# Mutations in a minibinder against the protease Prp

The target was the ribosomal processing cysteine protease Prp.

Target sequence: MIQVKLTKEKNKTTITARGHAQYSVKGSDIVCASFSTLLTHTVNNCTDVAVKDERGLFTAKFEDVNSIGNQTMLKAFENTVNQLAEQYGKYITVEEVSL

Starting binder sequence: SSKEKMTAEEAVKAAKKAAEEAKKNGDYESFYKSAKDILEKLEKSDDGNYYLAAAITLFLKMFRYLKEKLSKEQLDKVMDSFVSTLEKFKEKYS

Backbone model:
Amino acid sequence: MIQVKLTKEKNKTTITARGHAQYSVKGSDIVCASFSTLLTHTVNNCTDVAVKDERGLFTAKFEDVNSIGNQTMLKAFENTVNQLAEQYGKYITVEEVSL
Amino acid sequence: SSKEKMTAEEAVKAAKKAAEEAKKNGDYESFYKSAKDILEKLEKSDDGNYYLAAAITLFLKMFRYLKEKLSKEQLDKVMDSFVSTLEKFKEKYS
């Protein structure tokens, strides 16, 4: 199961992702590939993003959430990952936290 | 007979070509339609590249939203980044 957390602060947004990224289970592999595409695309099309990937915990910190480009990409990510979690609730969950 | 299937390699090449034409013409609806056609043909393929199909499906959901919000310059970069992501996934999951 992929566990996604969106943490929104005044000037920052953090995406964290942890989970079972095994490519040997077909159904799980499809959800993992879909989420990895969504996450990679979002990160690669934003500016001022710090990325850390350690011990199966991926973290992307977006330092410029007032950029229209970054706001748009992050909203698209949020909407899309929520749709993915609604369709594949056995394989991915999303928690949203506002500080 | 008509070509009704695509391999992963053909799908990536077709996506790259569609992105180049869309950037030239500023026609992002054309890119969207081309990507849907690529997905349909890829899903019929015997090579079973379901990972690439899932990636395209999710990108199409994002792109419908993004094309209403982003500038031409930003959308051109988004399409290029998508094609690069597909190339990487083809290599990793083929």
């Amino acid at each position: 199961m992929i566990q996604v957390k969106l943490t929104k602060e005044k000037n920052k947004t953090t995406i964290t992702a942890r989970g079972h990224a095994q490519y040997s289970v077909k159904g799980s592999d499809i959800v993992c590939a879909s989420f990895s595409t969504l996450l990679t695309h979002t990160v690669n099309n934003c500016t001022d993003v710090a990325v850390k990937d350690e011990r199966g915990l991926f973290t992307a910190k977006f330092e410029d959430v007032n950029s229209i480009g970054n706001q748009t990409m992050l909203k698209a990510f949020e909407n899309t990952v929520n749709q993915l979690a609604e369709q594949y609730g056995k394989y991915i969950t999303v928690e949203e936290v506002s500080l | 007979s008509s070509k009704e299937k695509m391999t992963a390699e053909e799908a990536v090449k077709a996506a790259k070509k569609a992105a180049e034409e869309a950037k030239k013409n500023g026609d992002y609806e054309s890119f969207y339609k081309s990507a849907k056609d690529i997905l349909e043909k890829l899903e019929k393929s015997d090579d079973g590249n379901y990972y690439l199909a899932a990636a395209i499906t999710l990108f199409l959901k994002m792109f419908r939203y993004l094309k209403e919000k982003l500038s031409k310059e930003q959308l051109d970069k988004v399409m290029d980044s998508f094609v690069s992501t597909l190339e990487k996934f083809k290599e990793k999951y083929s």

All structures and effects on binding described here were predicted by computation, and none was measured in a laboratory.

## Step 1: V78L

V78L was predicted to bind worse than the starting design, which served as the first baseline. Val78, on binder helix 4, had packed against target His41 and Asn45, whereas the leucine variant could not be placed reliably on the target. Leucine is longer and branches farther from the backbone, so it may have fitted this site poorly.

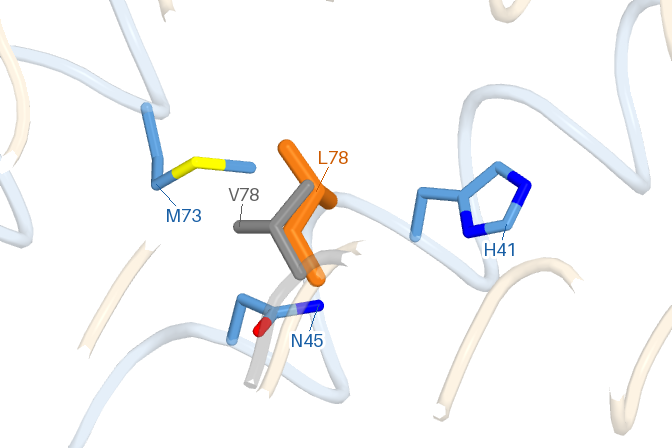
V78L is shown with the old side chain in gray, the new one in orange, and target His41, Asn45 and Met73 in blue. These views use one predicted model apiece and draw its polar contacts as dashes; the text counts only contacts that most of the models share.

## Step 2: L70I

L70I rendered the binder less potent in predicted binding. Leu70 lay in a binder loop and rested against target Thr72. Isoleucine has the same size and a similar hydrophobicity, yet it gave no dependable pose, which suggested that side-chain shape mattered here.

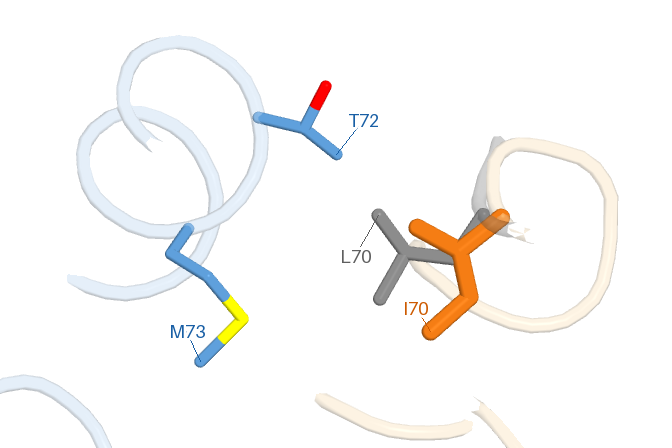
L70I is shown beside target Thr72 and Met73.

## Step 3: V78M

The binder with V78M underperformed the baseline in predicted binding. A long, flexible side chain replaced the compact valine next to target His41 and Asn45, and the modelled arrangement became uncertain. As with leucine, hydrophobic character alone appeared insufficient at this position.

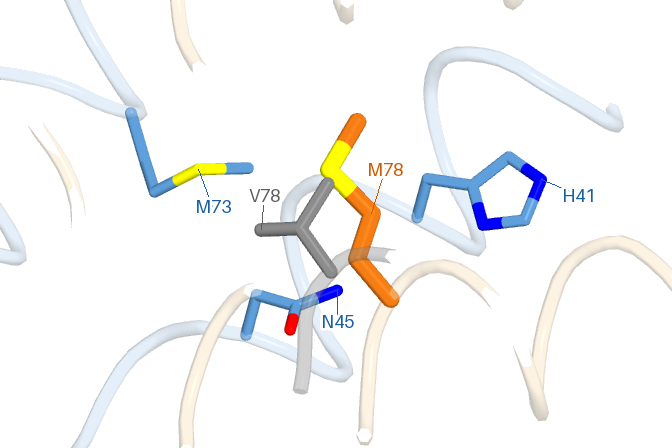
V78M is shown with target His41, Asn45 and Met73.

## Step 4: Y65H and L70F

The computed outcome of Y65H with L70F was a less stable complex. In the baseline, Tyr65 on binder helix 3 had covered target Thr72, Lys75 and Ala76, and binder Leu70 had also met Thr72. The variant had no reliable placement. Either the smaller, more polar ring at 65 or the bulkier residue at 70 could have been responsible.

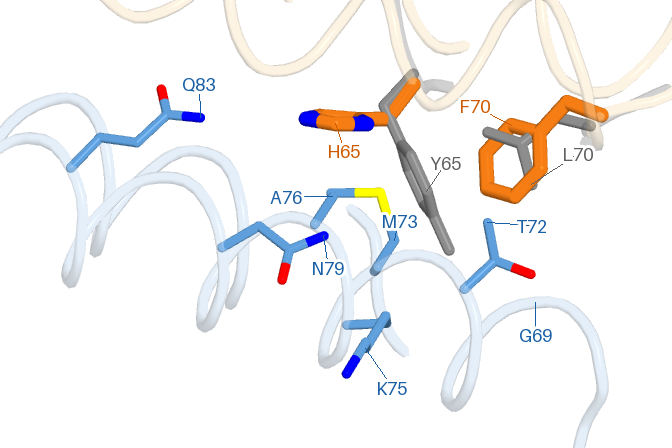
Y65H and L70F are shown with target residues including Gly69, Thr72, Lys75 and Ala76.

## Step 5: M62L and L66P

The variant carrying M62L and L66P was expected to bind the target worse. Both positions lay on binder helix 3, where Met62 had contacted target Leu38, His41 and Thr80, and Leu66 had contacted target Thr72, Met73 and Ala76. No trustworthy pose emerged. Proline lacks the backbone amide hydrogen that a helix uses for hydrogen bonding, making it a plausible cause, but its effect was not separated from that of M62L.

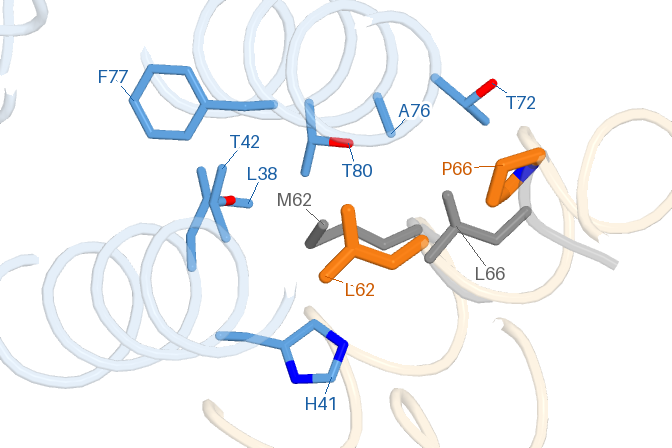
The M62L and L66P variant is laid onto the earlier design's pose, near target Leu38, His41, Thr72, Ala76 and Thr80.

## Step 6: L70Y

With L70Y, the prediction was that the binder may well hold the target less avidly. A large aromatic side chain replaced the loop leucine beside target Thr72, and the binding geometry was left unresolved. Together with L70I, this suggested that leucine suited the loop better than a β-branched or phenolic replacement.

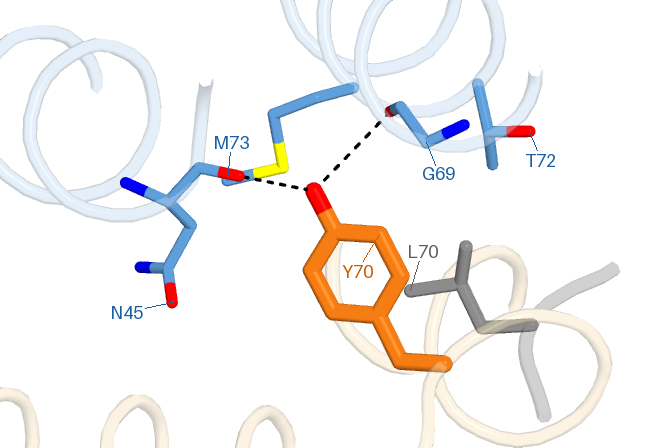
L70Y is shown with target Asn45, Gly69, Thr72 and Met73.

## Step 7: S81F

For S81F, the computed verdict was worse binding. Ser81, on binder helix 4, had only grazed target His41 and Asn45. Phenylalanine offered more surface but produced no well-defined complex, possibly because a bulky nonpolar group was a poor match for this polar patch.

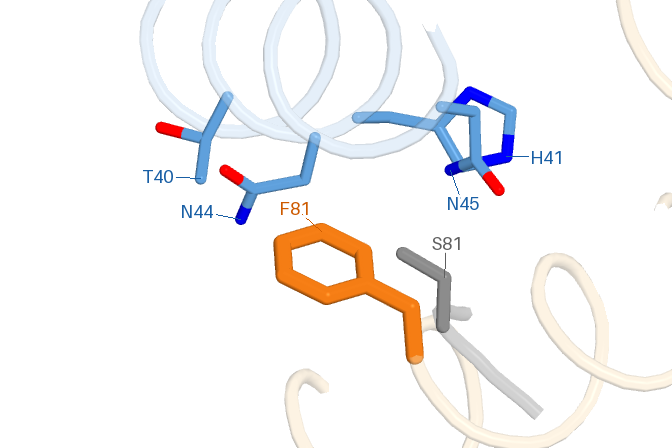
S81F is shown with target Thr40, His41, Asn44 and Asn45.

## Step 8: Y50W

Y50W lowered the binder's predicted potency against the target. Tyr50, on binder helix 3, had packed against target Ile30. The larger indole may have been hard to accommodate, although the variant's position was too uncertain to establish this.

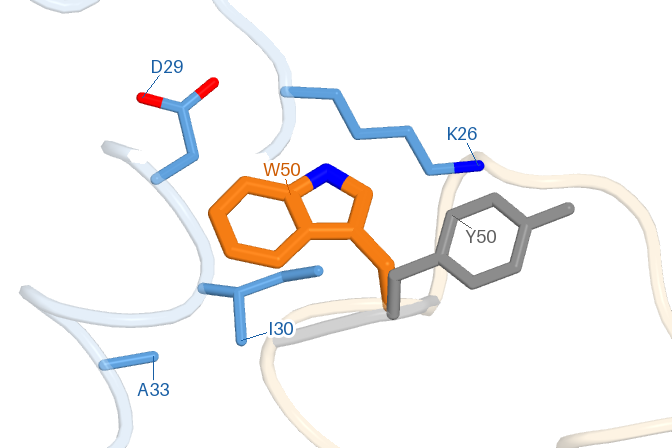
Y50W is shown with target Lys26, Asp29, Ile30 and Ala33.

## Step 9: V78A

The binder with V78A fell short of the baseline in modelled binding. Alanine removed two methyl groups from the residue facing target His41 and Asn45, and no credible pose remained. Shrinking the side chain probably gave up packing without supplying another interaction. The starting design remained the baseline.

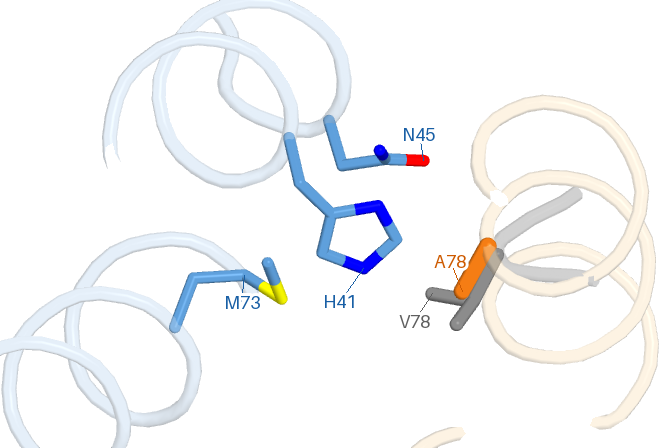
V78A is shown with target His41, Asn45 and Met73.

## Step 10: V78S and T85E

The predicted outcome of V78S with T85E was a more stable complex. On binder helix 4, Ser78 replaced the valine's packing with a hydrogen bond to target His41 and a backbone hydrogen bond to target Asn45. Binder Thr85 had rested on target Thr37, whereas Glu85 lay against target Thr40 and His41 and hydrogen-bonded to the histidine. Binder Lys61 also gained contact with target Thr80.

Polar partners appeared to suit this patch, consistent with the ability of histidine and asparagine to donate and accept hydrogen bonds. Neither mutation was tested alone, so the gain belonged to the pair. Both were carried into the new baseline.

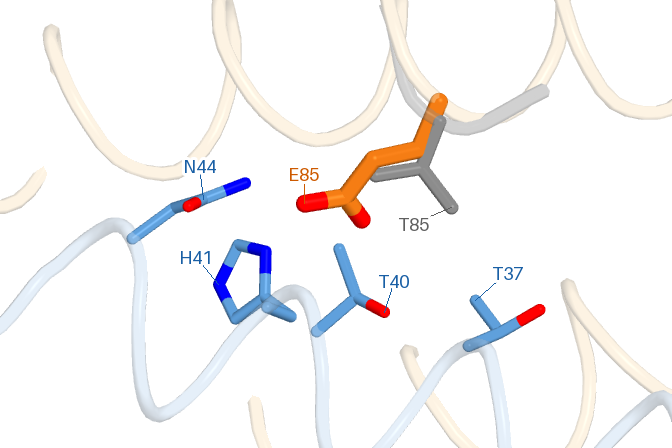
T85E is shown with target Thr37, Thr40, His41 and Asn44.

## Step 11: L66P

The L66P variant was predicted to bind far worse than the new baseline. Binder Leu66 had sat against target Thr72, Met73 and Ala76, and with proline the binder could not be positioned with any certainty. Proline was therefore harmful without M62L, probably because it both distorted helix 3 and removed a hydrophobic contact.

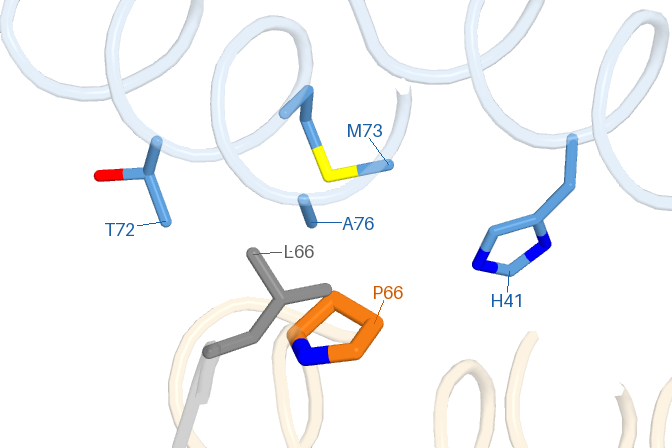
L66P is shown with target His41, Thr72, Met73 and Ala76.

## Step 12: K69G

With K69G, the modelling indicated that the binder may well engage the target more avidly. Lys69, at the end of binder helix 3, had packed against target Thr72, while glycine only brushed target Ile68 and Thr72. Elsewhere, binder Leu58 gained contact with target Thr80, binder Lys61 formed a hydrogen bond to target Gln83, and binder Tyr65 exchanged target Lys75 for Asn79. Binder Ala55 lost its contact with target Thr37.

Because glycine itself touched so little, removing the lysine may have helped by letting the helix settle differently. K69G was added to the baseline.

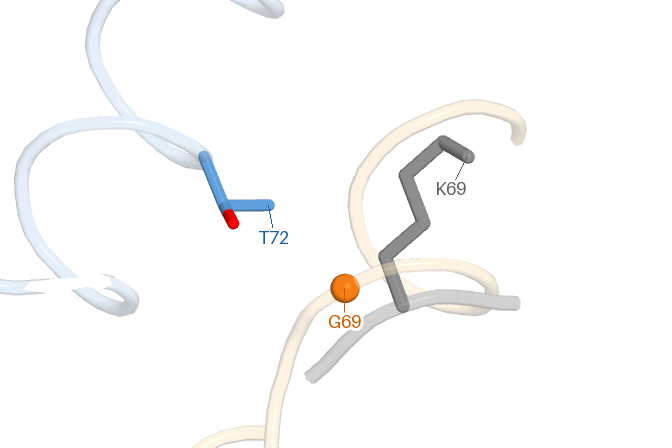
K69G is shown beside target Thr72.

## Step 13: Q74H

Q74H was judged worse for predicted binding and was not retained. Gln74, on binder helix 4, had made marginal contact with target Gly69, and histidine made similarly faint contact with target Asn45 and Gly69. These contacts did not explain the loss.

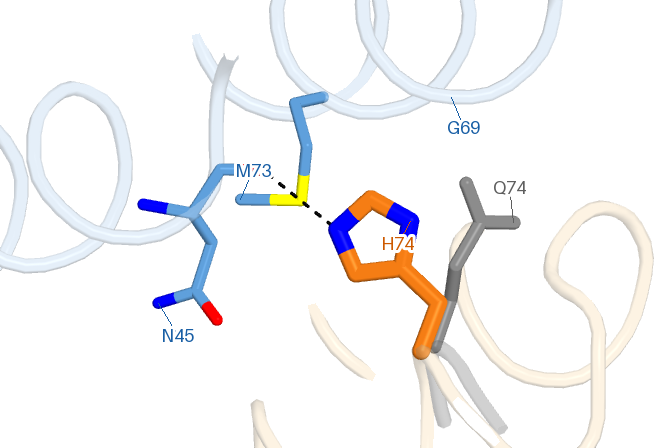
Q74H is shown with target Asn45, Gly69 and Met73.

## Step 14: L58M

L58M rendered the binder far more potent in computed binding. Leu58, on binder helix 3, had contacted target Ser34, Thr80 and Leu84. Methionine kept Ser34 and Leu84, gave up Thr80 and reached target Thr37 and Leu38. In addition, binder Ala55 regained target Thr37, binder Glu85 formed a hydrogen bond to target Asn44, and binder Phe89 met target Ser36. Contacts from binder Tyr51 to target Ile30 and from binder Tyr93 to target Ala33 were lost.

The unbranched, flexible methionine probably fitted between the target helices better than leucine, while remaining hydrophobic enough for target Leu38 and Leu84. The mutation joined the baseline.

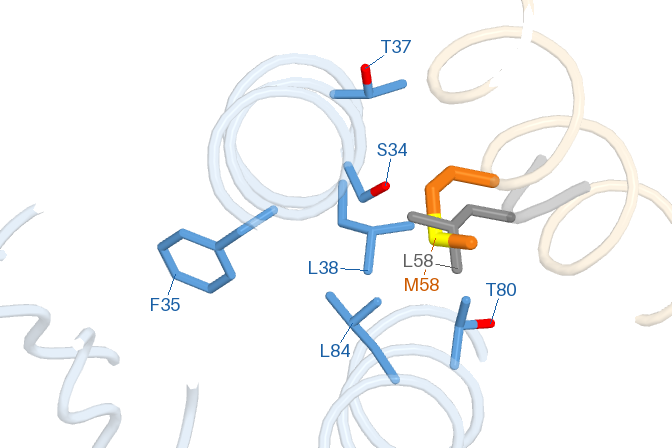
L58M is shown with target Ser34, Phe35, Thr37, Leu38, Thr80 and Leu84.

## Step 15: M58L and K61A

The binder with M58L and K61A fell far below the baseline in predicted affinity. The restored leucine touched target Ser34, Leu38 and Thr80 but lacked methionine's contacts with target Thr37 and Leu84. One helical turn away, binder Lys61 had packed against target Thr80, whereas alanine scarcely reached Thr80 or Gln83. The hydrogen bond from binder Glu85 to target Asn44 and the contact from binder Phe89 to target Ser36 also disappeared. Reversal of step 14 plausibly explained much of the loss, leaving the separate effect of K61A uncertain.

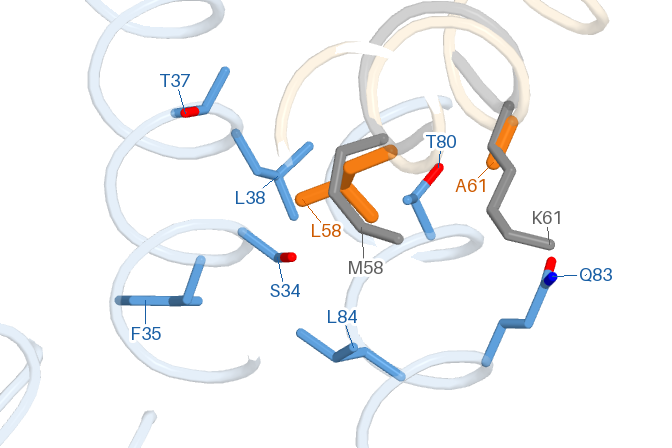
M58L and K61A are shown with target residues including Ser34, Thr37, Leu38, Thr80, Gln83 and Leu84.

## Step 16: S78L and E85T

The modelled outcome of S78L with E85T was a greatly destabilized complex. Binder Ser78 and Glu85 had both hydrogen-bonded to target His41, and Glu85 had also bonded to target Asn44. Leu78 only skimmed target His41 and Asn45, and Thr85 hardly met His41. Binder Ser81 switched its hydrogen bond from target Asn45 to His41, while binder Ala55 and Phe89 lost target Thr37 and Ser36, respectively. Disruption of the polar network was a likely cause, although this step could not apportion it between the mutations.

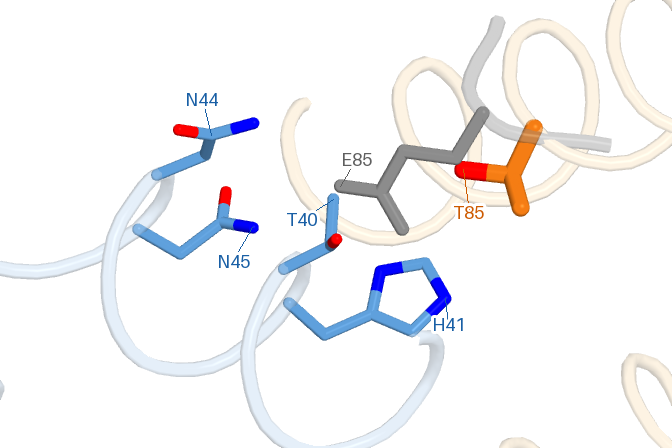
E85T is shown with target Thr40, His41, Asn44 and Asn45.

## Step 17: Y65F and E85T

The variant with Y65F and E85T was expected to bind about as well as the baseline, which was kept. Binder Phe65 preserved the tyrosine's contacts with target Ala76 and Asn79 and added Lys75. Binder Thr85 lost the glutamate's packing and hydrogen bonds and only grazed target Thr37, while binder Phe89 lost target Ser36 and Thr37.

Either Glu85 mattered less than its contacts implied, or Phe65 compensated for its removal. The contrast with step 16, which shared E85T, pointed toward a role for Ser78 without isolating it.

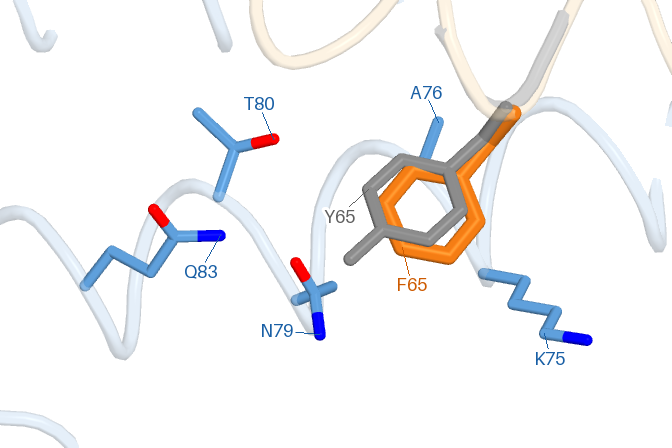
Y65F is shown with target Lys75, Ala76, Asn79, Thr80 and Gln83.

## Step 18: G69E

With G69E, the prediction was that the binder may well bind much as before, and the baseline stayed unchanged. Glutamate packed against target Thr72, which glycine had only brushed. Binder Tyr65 moved from target Asn79 to Thr72 and Lys75, and binder Leu70 lost contact with target Gly69. Since glutamate served about as well as glycine, the gain in step 12 probably reflected removal of lysine, perhaps of its positive charge, more than any need for glycine.

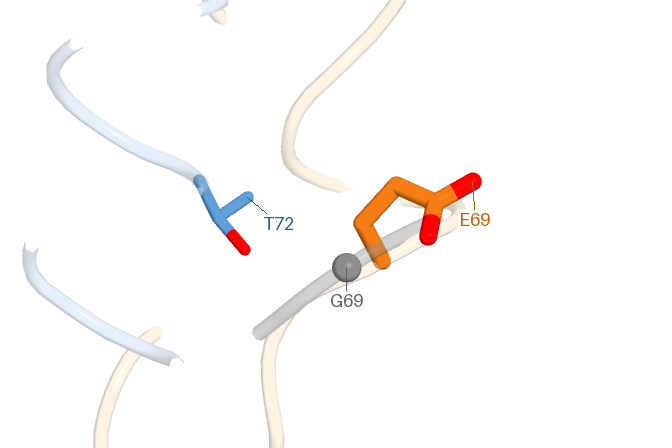
G69E is shown beside target Thr72.

## Step 19: S81L

For S81L, the computed verdict was far worse binding. Binder Ser81 had hydrogen-bonded to target Asn45, and leucine instead packed against target His41, Asn44 and Asn45. Binder Lys77 gained a hydrogen bond to the backbone of target Asn44, but binder Ala55, Met62 and Glu85 lost contact with target Thr37, Phe77 and Thr40, respectively. As with S81F, a large nonpolar residue seemed ill suited to this polar site, and here it may have displaced other parts of the interface.

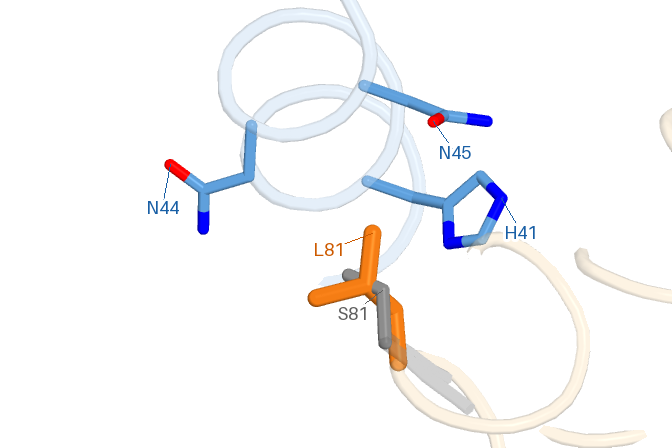
S81L is shown with target His41, Asn44 and Asn45.

## The design with L58M, K69G, V78S and T85E

The best design overall was the baseline established in step 14. It was predicted to bind far better than the starting design, and its interface was modelled with confidence.

Final binder sequence: SSKEKMTAEEAVKAAKKAAEEAKKNGDYESFYKSAKDILEKLEKSDDGNYYLAAAITMFLKMFRYLKEGLSKEQLDKSMDSFVSELEKFKEKYS

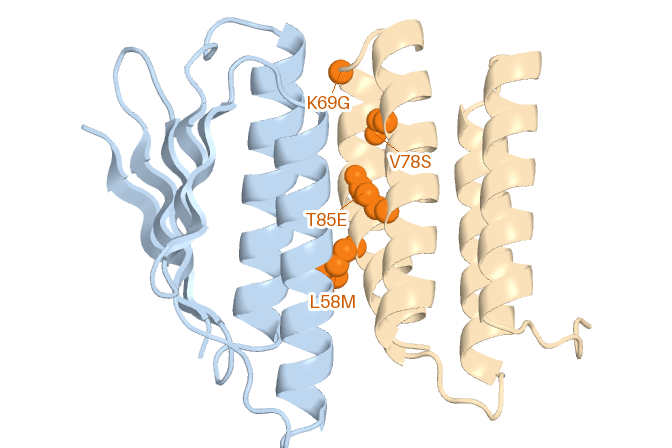
The whole final complex is shown with the target in pale blue, the binder in pale orange and the side chains that differ from the start as orange spheres.

## What the predictions favored

Along binder helix 3, the predictions favored a largely hydrophobic face. The clearest single gain came from flexible Met58, which lay against target Ser34, Thr37, Leu38 and Leu84. Binder Met62 spanned target Leu38, His41, Ala76, Phe77 and Thr80, supported by binder Ala55, Phe59 and Lys61. At one end, binder Tyr50 and Tyr51 covered target Asp29, Ile30 and Ala33. At the other, binder Tyr65, Leu66 and loop Leu70 lined the target helix from Gly69 to Asn79. Phenylalanine was tolerated at binder position 65 alongside E85T, and glycine or glutamate appeared preferable to lysine at 69.

Along binder helix 4, the predictions favored hydrogen-bonding partners for target His41, Asn44 and Asn45. These were small serines at 78 and 81 and a glutamate at 85, although the glutamate was replaceable in the presence of Y65F. Binder Phe89 added packing against target Ser36 and Thr37.

The changes to avoid in the binder, according to the predictions, were proline at 66, bulky nonpolar residues at 81, and leucine, methionine or alanine at 78. Isoleucine or tyrosine at 70, tryptophan at 50 and histidine at 74 were also unfavorable.